# Antibody Fv design against a Caulobacter plasmid stabilization protein

Target, a plasmid stabilization protein from Caulobacter: MRRIRFSRRAKLDLIGIGDWIAKDRPCAARRFVEALVERTAGLSDNPELGPARPIYGAGIRGLSFPPYIILYRFSDLDVFIERVIHGARLPKNIR

Starting Fv, with heavy chain (HC) and light chain (LC) each numbered sequentially: VH: QVQLQESGPGLVAPSQSLSITCTVSGFSLTDYDINWVRQPPGKGLEWLGMIWSDGDTDYNSALKSRLSISKDNSKSQVFLKMNSLHTDDTARYYCARDDFGGMGYWGQGTTLTVSS VL: DIVLTQSPASLSASVGETVTITCRASGNIEDFLAWYQQKQGKSPQLLVYSASTLRDGVPSRFSGSGSGTQYSLKINSLQPEDFGSYYCQHYLGIPFTFGGGTKLEIK

Predicted complex (target, then binder):
Amino acid sequence: MRRIRFSRRAKLDLIGIGDWIAKDRPCAARRFVEALVERTAGLSDNPELGPARPIYGAGIRGLSFPPYIILYRFSDLDVFIERVIHGARLPKNIR
Amino acid sequence: QVQLQESGPGLVAPSQSLSITCTVSGFSLTDYDINWVRQPPGKGLEWLGMIWSDGDTDYNSALKSRLSISKDNSKSQVFLKMNSLHTDDTARYYCARDDFGGMGYWGQGTTLTVSS
Amino acid sequence: DIVLTQSPASLSASVGETVTITCRASGNIEDFLAWYQQKQGKSPQLLVYSASTLRDGVPSRFSGSGSGTQYSLKINSLQPEDFGSYYCQHYLGIPFTFGGGTKLEIK
Repeated sequence: MRRIRFSRRAKLDLIGIGDWIAKDRPCAARRFVEALVERTAGLSDNPELGPARPIYGAGIRGLSFPPYIILYRFSDLDVFIERVIHGARLPKNIR
Repeated sequence: QVQLQESGPGLVAPSQSLSITCTVSGFSLTDYDINWVRQPPGKGLEWLGMIWSDGDTDYNSALKSRLSISKDNSKSQVFLKMNSLHTDDTARYYCARDDFGGMGYWGQGTTLTVSS
Repeated sequence: DIVLTQSPASLSASVGETVTITCRASGNIEDFLAWYQQKQGKSPQLLVYSASTLRDGVPSRFSGSGSGTQYSLKINSLQPEDFGSYYCQHYLGIPFTFGGGTKLEIK
């Protein structure tokens, strides 16, 4: 069973998403971010749950949480959440 | 209060160019993305393109060669330009702000008629 | 580009009936789907996003469901204000595309 770890950049992505939602819907912002984090829990037992997404980089997989994609990679011990990006956007957001 | 309003020329001759302005209020264009959608009379909706909050753009692949979207954040205006107009471009043109998943706020639309 | 095929193209129903409109995608859109209602002469209004999430203020008689390439909008106990056109739209990647629409008319 792998540990779920969020990169610094992914934590900043989540803060930005939460702040953006909170402009119109403050109560929904926290619930959305919590649900997104909860969605990543399944990767602990099944790190291949998200399909390979090489457009975002070598070894990158993506788990959908509309309107976002959770970009991650994994090792024998860990799942690394690298970014949370908008699903419509080309990989410009990864650079 | 979020509002969007389109304004345009109404009637334009074929082969000329179109410019439609979307004026927004109640939010900043540096925070939200704006989509353009059109609807020919009696027909369905067609996505034309969008401008992201950071100014990047994406377009309908079939129309990309004729479209340009830009904005002026300080004036709260988004601009749609289209070259080489055909009678098939006759439609109601909407701007719409993204909501959380989908386009939650729409202008009333402005009608463009392309006719000689 | 993802093509969305709606069915039926038109539908007649009475107030109080339950109807279902379907949207089929040409590729997996992973629940990146929205539903819109458009009343005659008005702008579209967002009803459902993320395939099944009701927008705040939309009556609970509307529900979205589906996954992968097959999605549905269900309207329970139709009301007079529900008649109009309905569109699905995907937003997984560019370009966004709309379905062809479903016109819901009073019987």

All structures and binding outcomes here are computed rather than measured.

## 1. HC p.Trp52Tyr + LC p.Phe32Trp

This mutant is predicted to bind far more weakly than the baseline, the best design so far, which is the starting Fv. Originally, HC Trp52 in CDR-H2 rests against target His86, Ala88 and Arg89, and LC Phe32 in CDR-L1 against target Ser64, Pro66, Pro67 and Gly87. The mutant cannot be placed reliably, so its contacts are unknown. Shrinking one ring or enlarging the other may spoil a close fit.

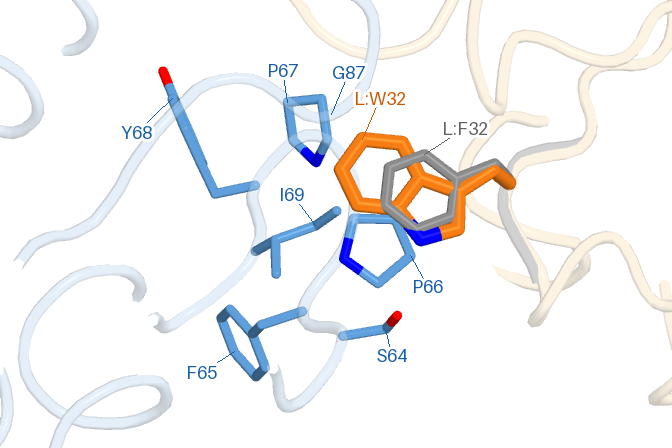
LC p.Phe32Trp, overlaid on the baseline pose near target Ser64, Pro66, Pro67 and Gly87, with the old side chain gray, the new one orange and target residues blue. The close-ups each come from a single predicted structure, whose polar contacts are dashed; a bond that most other predictions lack is treated as absent in the text.

## 2. HC p.Asp31Gln + LC p.Phe32Met

The calculation strongly disfavors this pair. In the baseline, HC Asp31 in CDR-H1 forms a salt bridge with target Lys23 and a backbone hydrogen bond to target Trp20. Glutamine lacks the charge, and methionine lacks the flat ring that LC Phe32 presents to the prolines. Either could matter, but no dependable pose emerges.

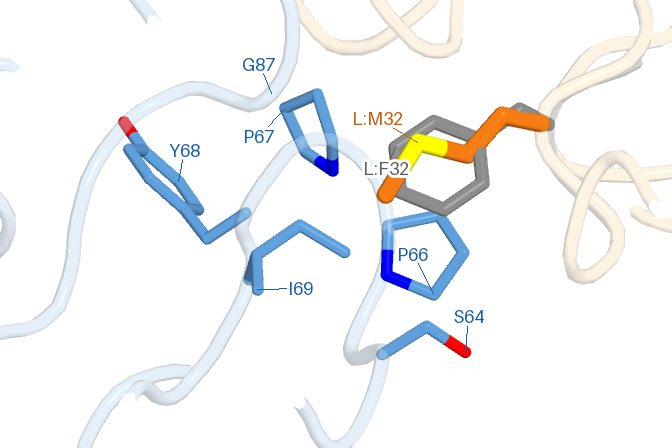
LC p.Phe32Met with target Ser64, Pro66, Pro67 and Gly87.

## 3. HC p.Asp31Leu + LC p.Phe32Tyr

The mutant is far inferior by the score. Leucine cannot pair with target Lys23, while tyrosine keeps the LC ring and adds a hydroxyl. The binding mode is again uncertain, and the two effects cannot be separated.

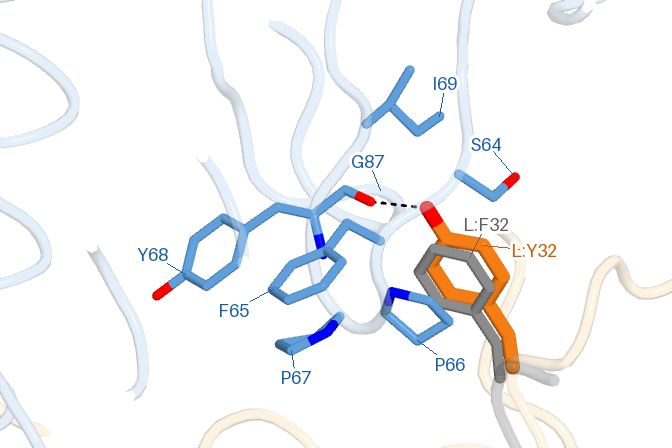
LC p.Phe32Tyr with target Ser64, Pro66, Pro67 and Tyr68.

## 4. LC p.Glu30Ile + LC p.Ser50Phe

Together these substitutions are predicted to be severely damaging. In the baseline, LC Glu30 in CDR-L1 pairs with target Arg53 and hydrogen-bonds to target Ser64, while LC Ser50 in CDR-L2 hydrogen-bonds to the target Pro66 backbone. Hydrophobic side chains cannot make these bonds, which may be why the model finds no convincing placement.

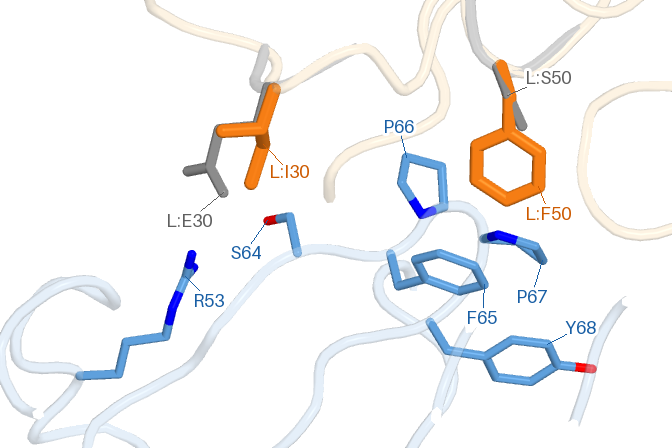
LC p.Glu30Ile + LC p.Ser50Phe, overlaid on the baseline pose near target Arg53, Ser64 and Pro66.

## 5. HC p.Tyr32Ser + LC p.Gly93Tyr

This mutant is predicted to bind more tightly and becomes the baseline. HC Tyr32 in CDR-H1 lies against target Trp20, which serine only grazes. LC Gly93 in CDR-L3 shares a backbone hydrogen bond with target Gly87, whereas tyrosine makes no lasting contact.

Both sites lose contacts, so the benefit may arise in CDR-H3. There, HC Phe100 gains contacts with target Arg25 and Ala28, and HC Asp99 no longer sits close to the like-charged target Asp24.

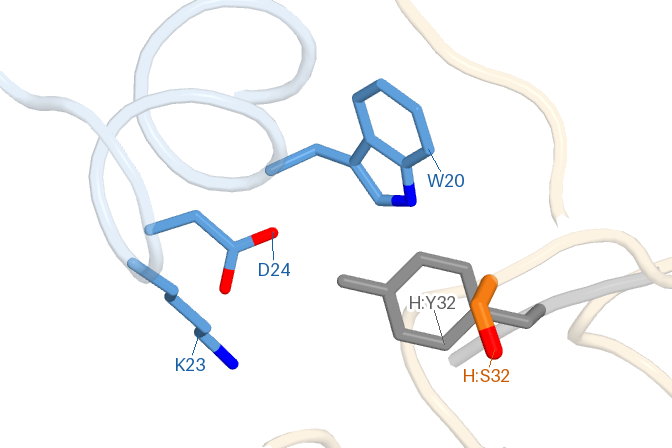
HC p.Tyr32Ser with target Trp20, Lys23 and Asp24.

## 6. HC p.Phe27Tyr + LC p.Leu92Gln

The combination is computed to be unfavorable, and the baseline stands. HC Phe27 in CDR-H1 has no stable target contact, but tyrosine hydrogen-bonds to the target Trp20 backbone and meets target Lys23 and Asp24. LC residue 92 in CDR-L3 skims target Gly87 and Ala88 either way, with glutamine also brushing target Arg53. HC Asp33 gains contact with Trp20, while HC Asp31 loses its backbone bond there. These mostly added contacts do not explain the decline.

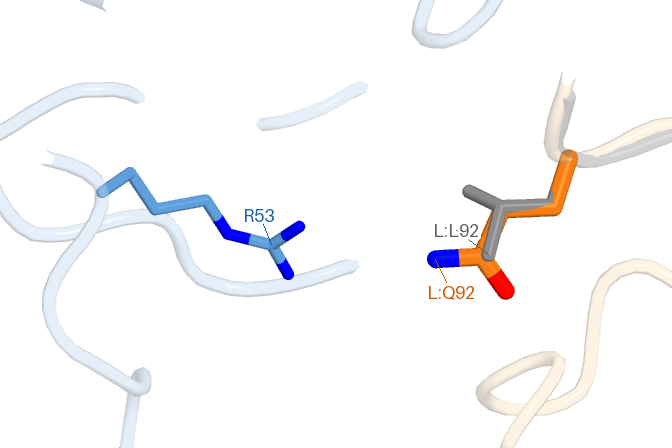
LC p.Leu92Gln with target Arg53.

## 7. HC p.Asp98Ser + HC p.Gly102Ala

This CDR-H3 pair is predicted to be advantageous and is carried forward. HC Asp98 only brushes target Trp20, and neither new residue holds a target contact. Elsewhere, HC Asp33 and Ser53 settle against Trp20, and HC Tyr105 hydrogen-bonds to target Arg25. The HC Asp31 backbone bond and the contact of HC Phe100 with target Ala28 disappear. The effect is probably indirect, perhaps because removing a charge or a flexible glycine helps the loop settle.

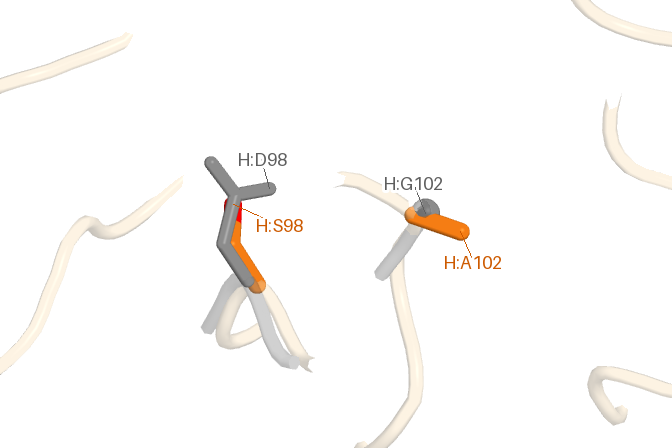
HC p.Asp98Ser + HC p.Gly102Ala, with no target residue near enough to draw.

## 8. HC p.Phe100Val + HC p.Gly101Ile

The mutant is inferior by the score and is dropped. HC Phe100 contacts target Ile21, Arg25 and Phe32. Valine keeps Ile21 and Phe32 and exchanges Arg25 for target Pro67 and Tyr68. At HC position 101, glycine's faint contact with Pro67 gives way to isoleucine's with Arg25.

HC Ser53 leaves target Trp20 and HC Tyr105 loses its hydrogen bond, although HC Asp31 and Asp99 gain Trp20 contacts. Adjacent beta-branched residues may constrain CDR-H3 awkwardly.

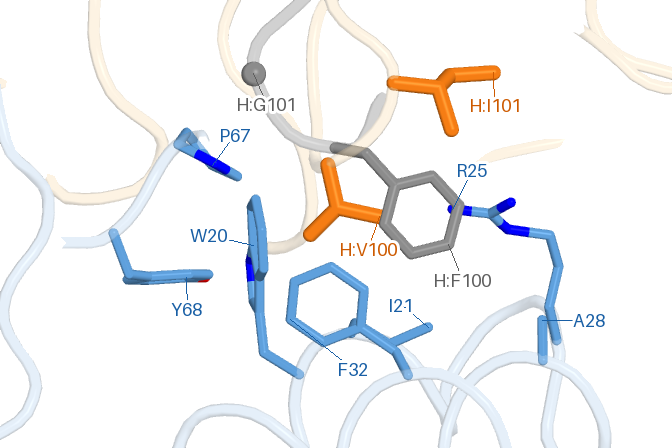
HC p.Phe100Val + HC p.Gly101Ile with target Ile21, Arg25, Phe32, Pro67 and Tyr68.

## 9. HC p.Asp31Glu + LC p.Tyr91Arg

Binding is predicted to be much weaker, and the baseline is kept. Glutamate retains the charge facing target Lys23 but lengthens its reach. LC Tyr91 in CDR-L3 lies against target Pro66 and Pro67, so arginine would put a charge on a nonpolar surface. That is a plausible cost, but the pose is unreliable and neither substitution is isolated.

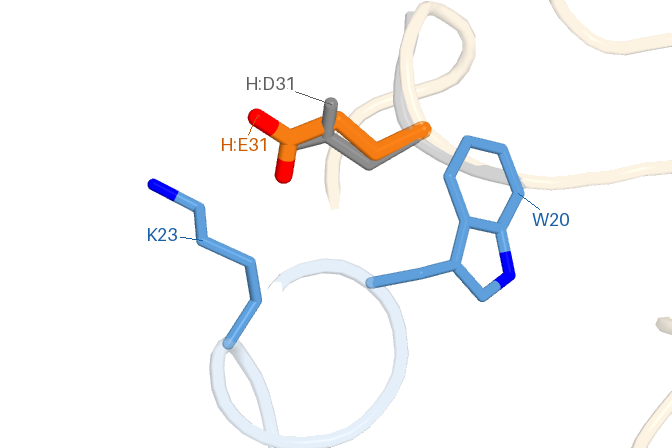
HC p.Asp31Glu with target Trp20 and Lys23.

## 10. LC p.Glu30Leu

This single substitution is disfavored by the calculation. Glutamate's salt bridge to target Arg53 and hydrogen bond to target Ser64 give way to glancing contacts with those residues and target Pro66 and Ile69. A salt bridge between LC Asp56 and target Arg31 also goes. As in mutant 4, a hydrophobic residue seems ill suited to this polar site, so glutamate stays.

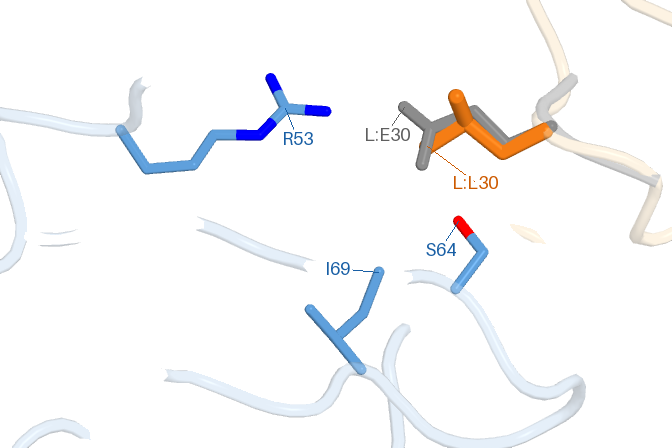
LC p.Glu30Leu with target Arg53, Ser64 and Ile69.

## 11. HC p.Phe100Met

Methionine is computed to be favorable and joins the baseline. It keeps phenylalanine's contacts with target Ile21 and Phe32 but releases target Arg25. HC Arg97 is no longer close to the like-charged Arg25, although the HC Tyr105 hydrogen bond and LC Asp56 salt bridge are lost. A flexible, unbranched side chain may fit this hydrophobic patch better, and reduced repulsion may help.

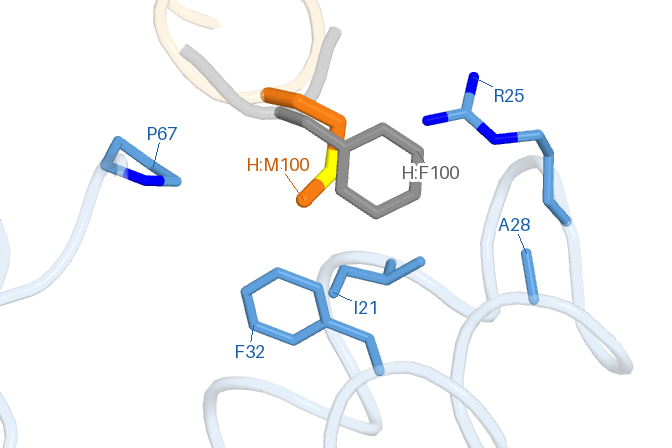
HC p.Phe100Met with target Ile21, Arg25 and Phe32.

## 12. HC p.Arg97Asn

The substitution is predicted to be highly damaging and is discarded. HC Arg97 in CDR-H3 forms a salt bridge with Asp24 on a target helix, while the shorter, neutral asparagine makes no sustained contact. With nothing else substituted, the result suggests that this charge pair is a major anchor.

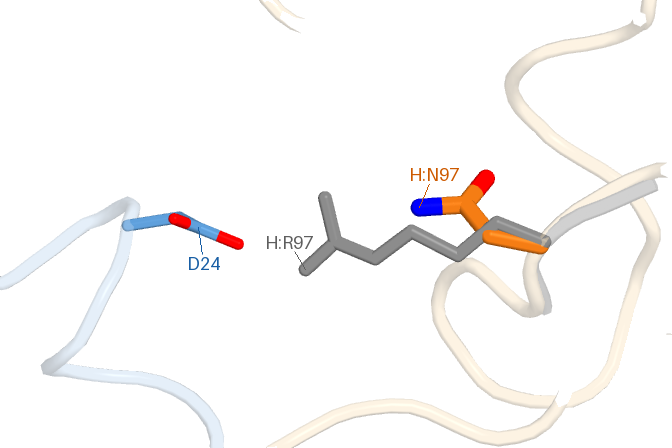
HC p.Arg97Asn with target Asp24.

## 13. HC p.Met100Asn + LC p.Leu92Asp

This mutant is far inferior by the score, leaving the baseline unchanged. HC Met100 covers target Ile21 and Phe32, while LC Leu92 lightly touches target Ile69, Gly87 and Ala88. Polar replacements probably suit these nonpolar surroundings poorly, but no trustworthy pose is available to check.

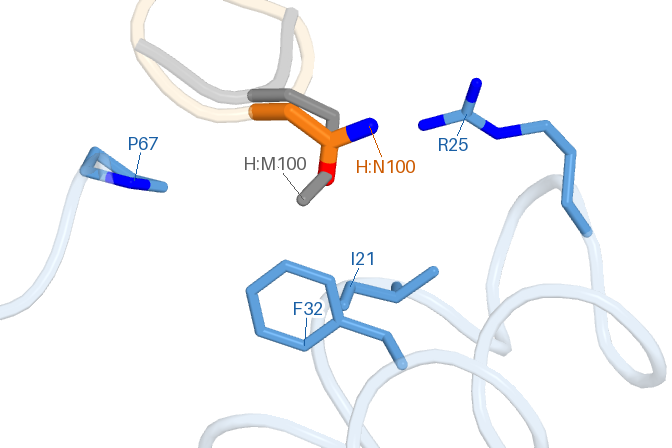
HC p.Met100Asn with target Ile21, Arg25, Phe32 and Pro67.

## 14. HC p.Asp58Gln + LC p.Tyr93Asn

The calculation favors this pair, which becomes the baseline. In CDR-H2, the salt bridge from HC Asp58 to target Lys92 is replaced by a glutamine hydrogen bond to the target Ala88 backbone. LC Tyr93 only grazes target Arg53, and asparagine has no persistent contact.

HC Asp56 and Thr57 also release Lys92, and LC Ser50 stops resting on target Pro66. The new backbone bond may outweigh these losses, though neither substitution is tested alone.

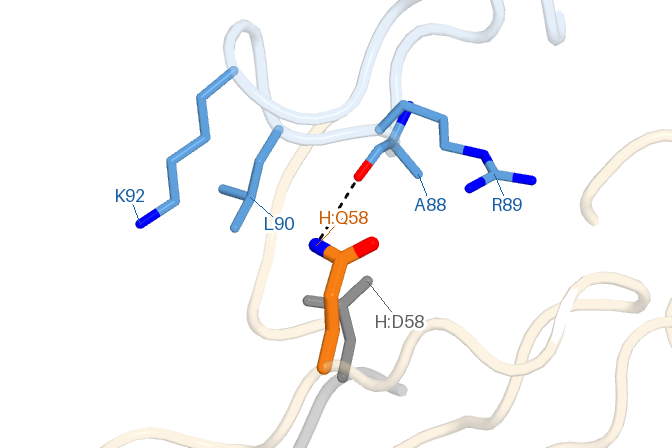
HC p.Asp58Gln with target Ala88, Arg89 and Lys92.

## 15. LC p.Phe32Tyr + LC p.Phe96Leu

The mutant is predicted to bind more weakly and is not kept. LC Tyr32 preserves the contacts with target Ser64, Pro66 and Pro67 and adds a hydrogen bond to the target Tyr68 backbone. In CDR-L3, LC Phe96 touches target Ala88, but leucine does not. That loss may be responsible, although tyrosine also appears in the disfavored mutant 3 and could contribute.

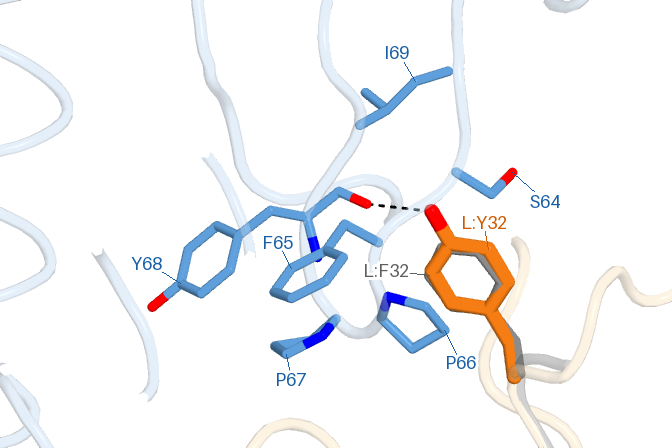
LC p.Phe32Tyr with target Ser64, Pro66, Pro67 and Tyr68.

## Final design and what the predictions favor

Mutant 14 is the best design, far superior to the start by the score and with a confidently modelled interface. It carries HC p.Tyr32Ser + p.Asp58Gln + p.Asp98Ser + p.Phe100Met + p.Gly102Ala, and LC p.Gly93Asn.

Final sequence: VH: QVQLQESGPGLVAPSQSLSITCTVSGFSLTDSDINWVRQPPGKGLEWLGMIWSDGDTQYNSALKSRLSISKDNSKSQVFLKMNSLHTDDTARYYCARSDMGAMGYWGQGTTLTVSS VL: DIVLTQSPASLSASVGETVTITCRASGNIEDFLAWYQQKQGKSPQLLVYSASTLRDGVPSRFSGSGSGTQYSLKINSLQPEDFGSYYCQHYLNIPFTFGGGTKLEIK

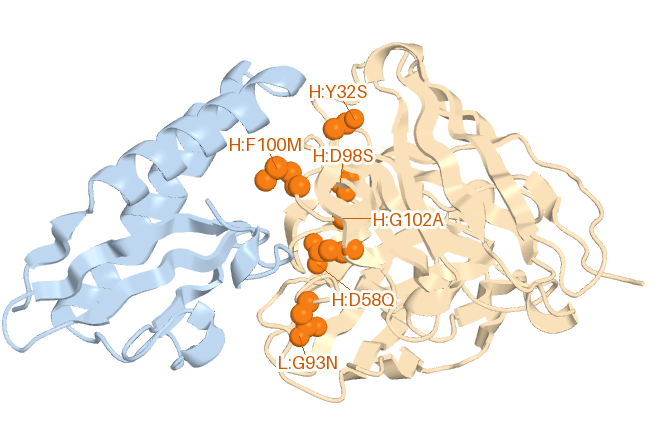
The final complex, with the target pale blue, the binder pale orange and side chains that differ from the start as orange spheres.

The predictions favor complementary charges. Single substitutions support HC Arg97 opposite target Asp24 and LC Glu30 opposite target Arg53. The final model also pairs HC Asp31 with target Lys23, HC Asp99 with target Arg25, and HC Asp54 and Asp56 with target Arg89.

Target Ile21 and Phe32 favor a hydrophobic residue at HC position 100, with methionine preferred over phenylalanine. Aromatic rings cover the target loops: LC Phe32 and Tyr91 at the Pro66–Pro67 segment, and HC Trp52 and LC Phe96 around Ala88, whose backbone bonds to HC Gln58. Small HC residues, Asp33 and Ser53, lie against target Trp20.

The calculations argue against removing the Asp24 or Arg53 salt bridges. Less directly, since the evidence comes from paired substitutions, they discourage replacing those aromatic rings or HC Asp31, and placing polar side chains on the nonpolar patches.